Side-chain swaps in a minibinder against a MarR family regulator

The starting design is a 63-residue minibinder whose two helices, joined by a short loop, lie against a DNA-binding MarR family transcriptional regulator.

Target: MPETVVRHEGAHLHAEGPSTPEGRRLSEAILHLRRAERTQADRAQRASGLSAVDLTALRHLVQGHRDEQNLSPKNLIVMLDASSATVTNVVERLVQRGLVTRVQHPRDRRAHYLVPTEEAIRLVDESLMPHDAAVVSAIESLSPADAGVAAEAVLRIATRLDELSASMGDSRRTPAGV

Starting design: GKITEPELARMKREATQRLKRTYFNRILAAAGEDDDDRILAEFHREWPALDARFARLFAELAQ

Modelled complex:
């Protein structure tokens, strides 16, 4: 907690939020949104009985199935930006829970792809759709002008964070070491 | 004009997503063939190269 009179009358270390009442209101709204989204993500995971990475993997498999794509474990490695070992464990858990089956690839008997079960499809839809619908409904309740102003404000903040992340070129990953 | 930091950040995000989509599609098309390991190894080389390229561009922009 930033304190103006923390342990002694010293300068507040992180107490300074935005300087205007309107800026402070925006800051608090952003924090509230982050908390609300975390709460919904936690509830969706709890309802699914899956970890975040397992639910994300299952989402990709369900979407791929609907797009008639034959996704393999290597597709998940790319999509999840995860190790082969992590993906192997994810797939094993999903198979063990009856949410995914391995099907022999039609062109190569040694290869397989991953098919979500009907239960998996229902689980993904039930755990994620209410959140998406609520967000879309809230956005659609805004006038186009208000949505535009809000989008600009959000993009300014997101862009500043992107710049911070990218400019962490003082990070330990210098191009010369690669 | 000159590229701003926000524009460069957007370019990096788009390039990263394009790279992931490219390799996702190559693996999808190669499913059931021995090339999958080679394609994945290429992805793991291309990702750091892309990251390093943008790190240089951001450093130049900060000057």
């Amino acid at each position: 907690m930033p304190e103006t009179v923390v342990r002694h009358e010293g300068a507040h270390l992180h107490a300074e939020g935005p300087s205007t009442p309107e800026g402070r209101r925006l800051s608090e709204a952003i924090l509230h949104l982050r908390r609300a989204e975390r709460t919904q993500a936690d509830r969706a995971q709890r309802a699914s009985g899956l970890s975040a990475v397992d639910l994300t993997a299952l989402r990709h498999l369900v979407q791929g199935h609907r797009d008639e794509q034959n996704l393999s474990p290597k597709n998940l490695i790319v999509m999840l930006d995860a190790s082969s070992a992590t993906v192997t464990n994810v797939v094993e858990r999903l198979v063990q829970r009856g949410l995914v089956t391995r099907v022999q690839h039609p062109r190569d008997r040694r290869a397989h792809y991953l098919v979500p079960t009907e239960e998996a499809i229902r689980l993904v839809d039930e755990s994620l759709m209410p959140h998406d619908a609520a967000v879309v409904s809230a956005i659609e309740s805004l006038s186009p002008a208000d949505a535009g102003v809000a989008a600009e404000a959000v993009l300014r903040i997101a862009t500043r964070l992107d710049e911070l992340s990218a400019s962490m070129g003082d990070s330990r990953r210098t191009p010369a070491g690669v | 004009g000159k590229i701003t930091e926000p524009e460069l950040a957007r370019m990096k995000r788009e390039a990263t997503q394009r790279l992931k989509r490219t390799y996702f599609n190559r693996i999808l098309a190669a499913a059931g063939e021995d090339d999958d390991d080679r394609i994945l190894a290429e992805f793991h080389r291309e990702w750091p190269a892309l990251d390093a390229r943008f790190a240089r561009l951001f450093a130049e922009l900060a000057q």

From the binder's first helix, Phe24, Ile27 and Leu28 cover a stretch of the target between Gln69 and Met79. From the second, Leu40 and Phe43 meet the target's Ile77 and Val78, while acidic residues near the binder's loop face the target's Lys74, Arg107 and Arg110. All structures and outcomes here are computed predictions, untested by experiment. Each round alters the parent sequence, meaning the best design up to that point, and every swap is in the binder.

Round 1 makes Ile27Leu and Asp51Glu, and the variant ranks lower than the parent sequence. Ile27 rests against the target's Lys74 and Asn75, whereas Asp51, in the second helix, has no lasting partner. Both swaps are conservative, yet the variant cannot be placed reliably on the target, so there are no new contacts to explain the drop.

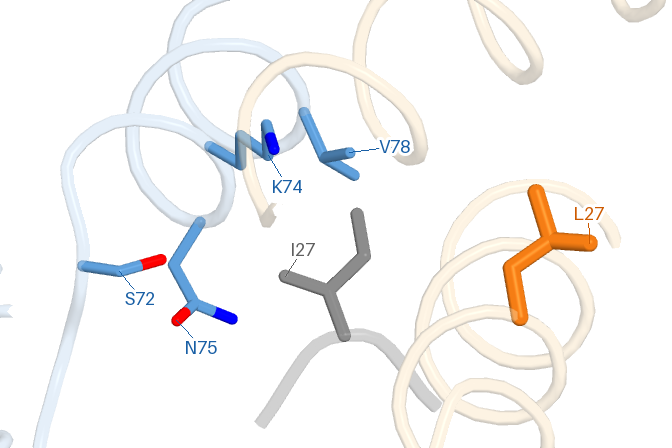
Ile27Leu, overlaid on the parent's pose near target Lys74, Asn75 and Val78, with the old side chain gray, the new one orange and target residues blue. Throughout, dashed lines are the polar contacts of just the one model drawn; only those that persist from model to model count as bonds in the text.

Round 2 pairs Leu28His with Ala31Ser, and the predicted effect is negative. Leu28 lies against the target's Gln69 and Asn70, and Ala31, in the loop, makes a backbone hydrogen bond to the target's His105. No dependable pose emerges. A polar ring may be a poor substitute for leucine, though the serine could also contribute.

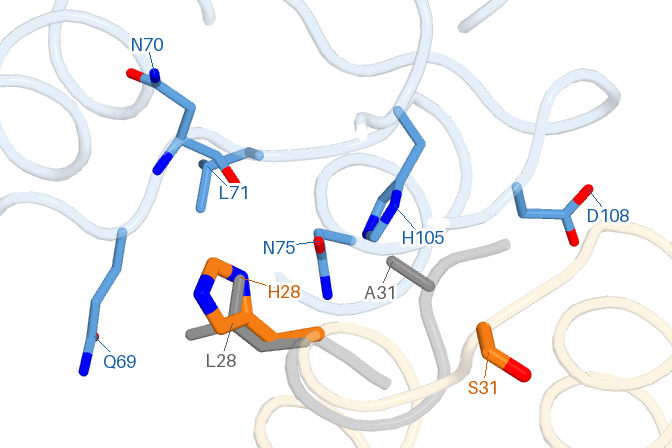
Leu28His and Ala31Ser, with target Gln69, Asn70, Leu71 and His105.

In round 3, Arg13Phe and Ile27Leu together rank worse. Arg13, in the first helix, only grazes the target's Asp162, while Ile27 sits on target Lys74 and Asn75. The variant's placement is uncertain, and neither swap can be singled out as the cause.

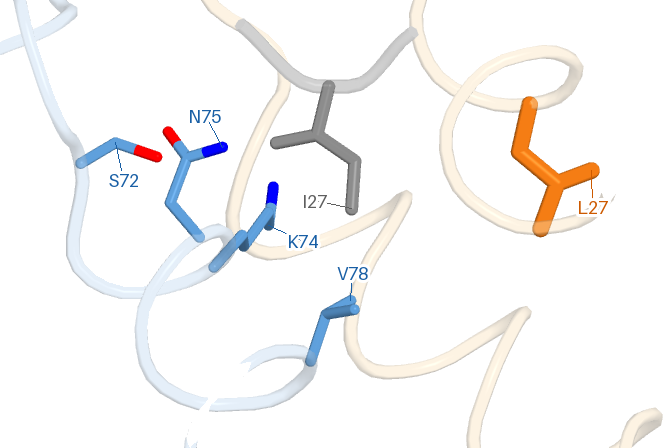
Ile27Leu, laid onto the parent's pose beside target Ser72, Lys74, Asn75 and Val78.

Round 4 tries Glu5Ser and Leu40Glu, which are expected to hurt. Glu5, early in the first helix, makes no regular contact, but Leu40 leans on the target's Ile77. Putting a carboxylate against that hydrophobic side chain is the likelier problem, although there is no trustworthy pose to confirm it.

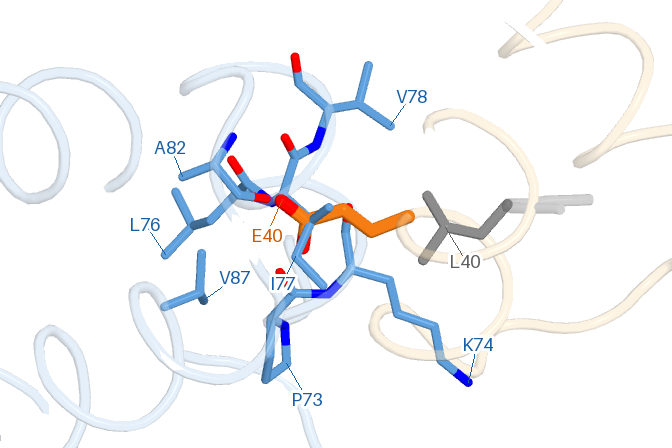
Leu40Glu, overlaid on the parent's pose near target Lys74, Ile77 and Val78.

Lys20Val and Phe24Tyr, in round 5, are predicted to destabilize the complex. Lys20, in the first helix, brushes the target's Val78 and Met79. Phe24 nestles among target Leu71, Asn75 and Met79 and makes a backbone hydrogen bond to Asn75. That partly nonpolar site may not accommodate an added hydroxyl, but the variant has no settled pose to inspect. The starting design remains the parent sequence.

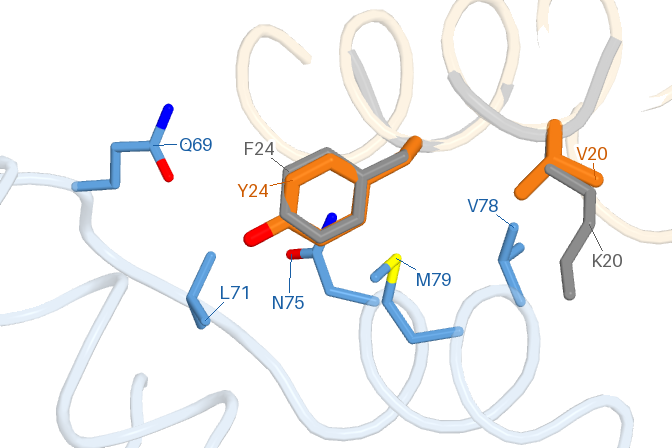
Phe24Tyr and Lys20Val, laid onto the parent's pose with target Leu71, Asn75, Val78 and Met79.

Round 6 introduces Ala9His and Asp36Gly, and the variant ranks far higher. Position 9, in the first helix, has no steady partner before or after. Asp36, in the second helix, presses against the target's Lys74, which glycine hardly reaches. The binder shifts, and its Glu33 gains a salt bridge to Lys74 and contact with target Arg110. Removing the aspartate side chain may let this acidic region settle more favorably, though the two swaps are not tested apart. Both are carried forward.

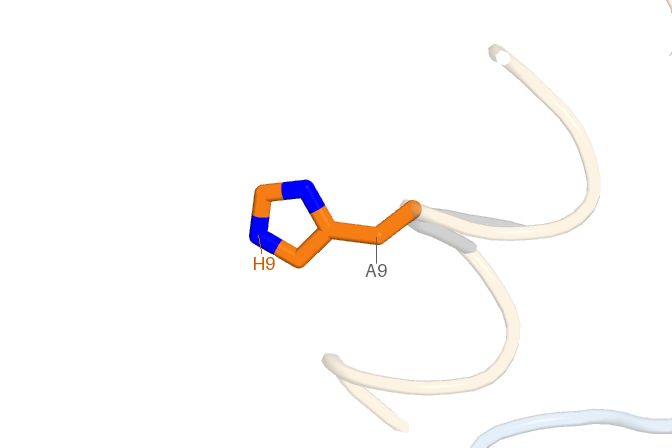
Ala9His, with the old binder laid onto the new pose and no target residue near enough to draw.

Round 7 combines Ile27Leu with Trp47Lys, and the predicted effect is positive. Leu27 keeps the contacts with target Lys74 and Asn75 and also reaches Val78. In the second helix, Trp47 merely lies against the target's Asp81, whereas Lys47 forms a salt bridge with it. As the pose moves, the binder's Lys20 also meets Asp81, and its Asp37 loses some packing against Lys74.

Matching the aspartate with a positive charge plausibly helps. Ile27Leu also appears in two lower-ranked variants, so its value may depend on its surroundings, or it may simply accompany a useful swap. Both changes enter the parent sequence.

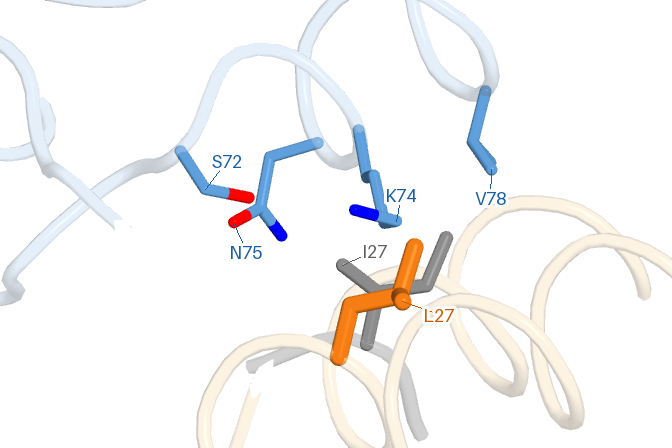
Ile27Leu, with target Ser72, Lys74, Asn75 and Val78.

With Met11Leu and Arg53Lys, round 8 leaves the ranking about the same. These positions, in the first and second helices respectively, hold no lasting contact with the target in either form, and each swap preserves the side chain's general character. The pose shifts, but the parent sequence is kept.

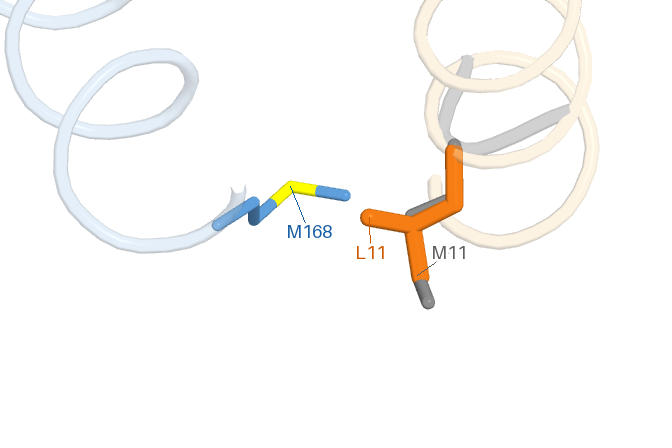
Met11Leu near target Met168, with the old binder laid onto the new pose.

Round 9 makes Ile3Val and Glu33Ala, and the result ranks worse. Position 3, in the N-terminal loop, engages nothing consistently either way. Glu33, at the start of the second helix, forms a salt bridge to the target's Lys74, touches its Arg110 and Ala111, and makes a backbone hydrogen bond to its Asp108. In a shifted pose, alanine retains the backbone bond and the Arg110 contact but gives up Lys74 and Ala111. The missing charge pair is the probable cost.

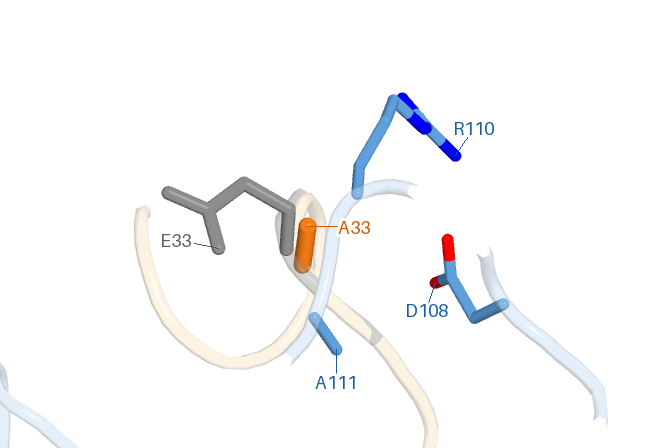
Glu33Ala beside target Asp108, Arg110 and Ala111, with the old binder laid onto the new pose.

Ile3Asn and Arg18Tyr, the swaps of round 10, are expected to hurt. Neither position 3 nor position 18, in the first helix, has a regular target partner before or after. The binder moves, but the contacts do not explain the decline.

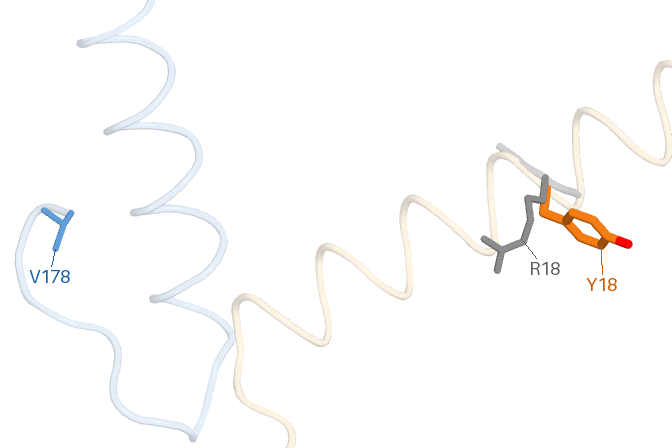
Arg18Tyr, with target Val178.

Round 11 brings together Leu28His and Leu40Tyr, and the variant ranks far lower. In the parent sequence, Leu28 fits against the target's Gln69 and Leu71, and Leu40 against its Lys74 and Ile77. With both replaced by rings bearing polar groups, no reliable arrangement is found. This agrees with rounds 2 and 4 in suggesting that these sites prefer aliphatic side chains, without showing which matters more.

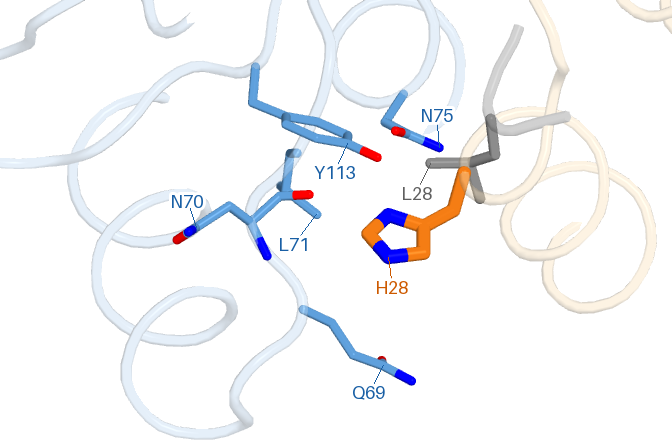
Leu28His, with target Gln69, Asn70, Leu71 and Asn75.

In round 12, Phe24Met and Leu27Pro are predicted to destabilize the complex greatly. Between them, Phe24 and Leu27 cover the target's Leu71, Lys74, Asn75, Val78 and Met79, and the variant cannot be positioned with any certainty. Methionine lacks the ring's flat, rigid surface, and proline tends to disrupt a helix, so either could undo this central patch.

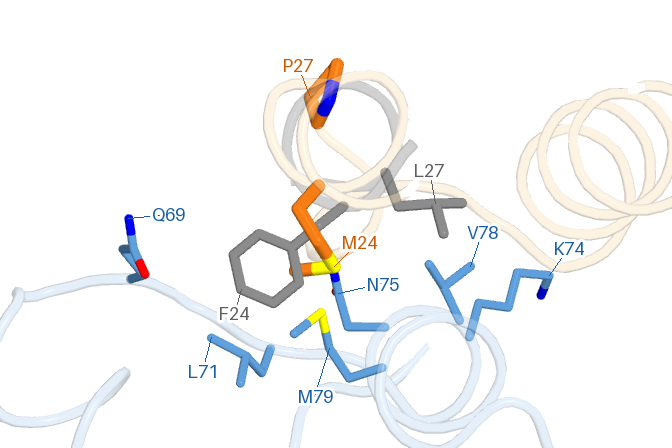
Phe24Met and Leu27Pro, overlaid on the parent's pose with target Leu71, Lys74, Asn75, Val78 and Met79.

Round 13 tries Arg13Phe and Lys47Arg, and the variant ranks better. Position 13 has no steady contact as either residue. Arg47 preserves the salt bridge to the target's Asp81 and also lies snugly against it, perhaps because its guanidinium group offers a broader surface than lysine's amine. The pose adjusts so that the binder's His9 meets target Thr159 and its Arg10 forms a salt bridge with target Glu152. Arg13Phe, also present in the lower-ranked variant of round 3, has no clear role, and the gain belongs to the pair. Both join the parent sequence.

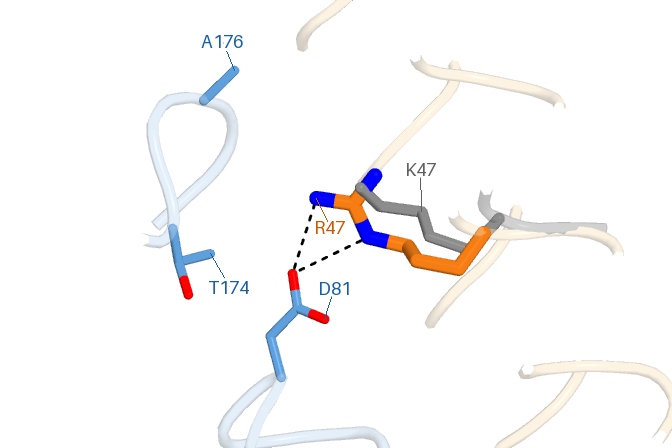
Lys47Arg near target Asp81, Thr174 and Ala176, with the old binder laid onto the new pose.

For Lys12Met and Gly32Arg, in round 14, the predicted effect is negative. Position 12, in the first helix, has no regular partner in either version. Gly32, in the loop, skims the target's Asp108, and arginine there brings a positive charge close to the target's Arg110. Repulsion is a reasonable explanation, and the loop may also miss glycine's flexibility.

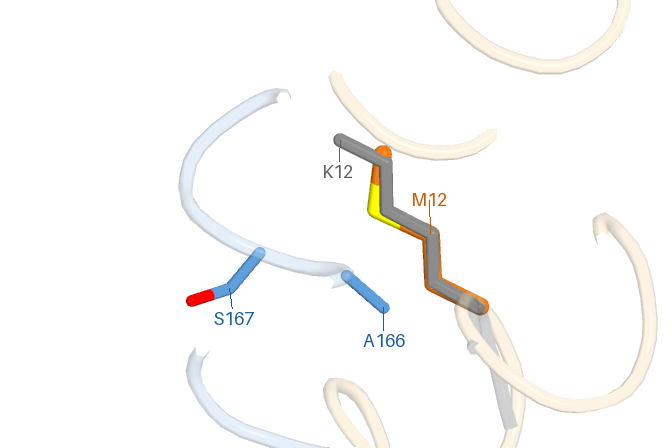
Lys12Met near target Ala166 and Ser167, with the old binder laid onto the new pose.

Round 15 makes Lys20Tyr and Leu28Pro, and the variant ranks far worse. Lys20 touches the target's Val78 and forms a salt bridge with its Asp81; tyrosine keeps Val78 but trades Asp81 for target Pro175. At position 28, proline meets target Asn70 in place of Gln69 and Leu71, and the binder's Tyr23 also loses Val78. New polar links form from binder Glu5, Asn25 and Ala30 to target Arg160, Gln69 and His105, respectively. They apparently cannot offset the lost charge pair, the lost hydrophobic contacts and the likely strain of a proline in the helix.

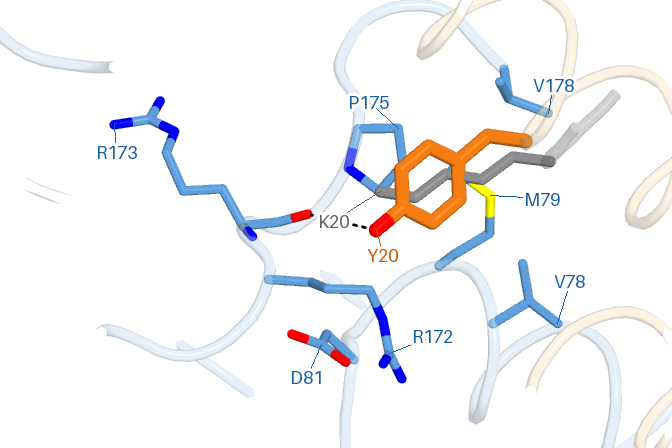
Lys20Tyr, with target Val78, Met79, Asp81 and Pro175.

The best design overall is the one from round 13, which ranks far higher than the start and differs from it by Ala9His, Arg13Phe, Ile27Leu, Asp36Gly and Trp47Arg.

Final design: GKITEPELHRMKFEATQRLKRTYFNRLLAAAGEDDGDRILAEFHRERPALDARFARLFAELAQ

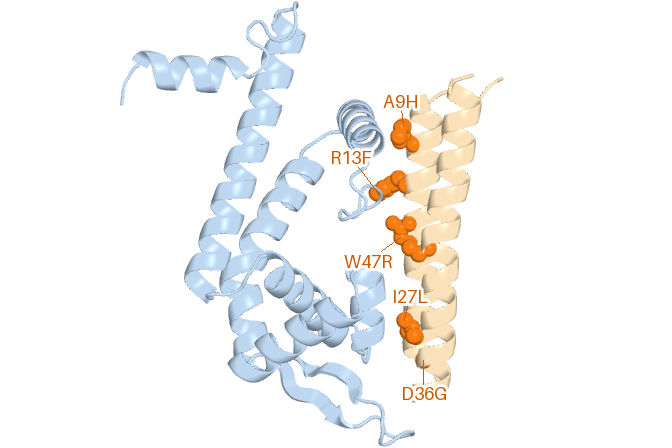
The whole final complex, with the target pale blue, the binder pale orange and side chains that differ from the start as orange spheres.

The predictions favor a hydrophobic center flanked by complementary charges, although the paired swaps make each single-position preference an inference. The center is the binder's Phe24 and leucines at 27, 28 and 40, supported by Tyr23 and Phe43, which together cover the target from Gln69 to Met79. On one flank, the favored binder has acidic Glu33, Asp34 and Asp37 facing target Lys74 and Arg110, with glycine at 36. On the other, it has basic Lys20 and Arg47 facing target Asp81. Its His9 and Arg10 extend the interface to target Thr159 and Glu152.

The predictions disfavor replacing Phe24, putting charged side chains or polar rings in place of Leu28 and Leu40, and introducing proline into the contact region of the first helix. They also argue against removing the charges at binder positions 20 and 33, or adding a positive charge at 32, beside the target's Arg110.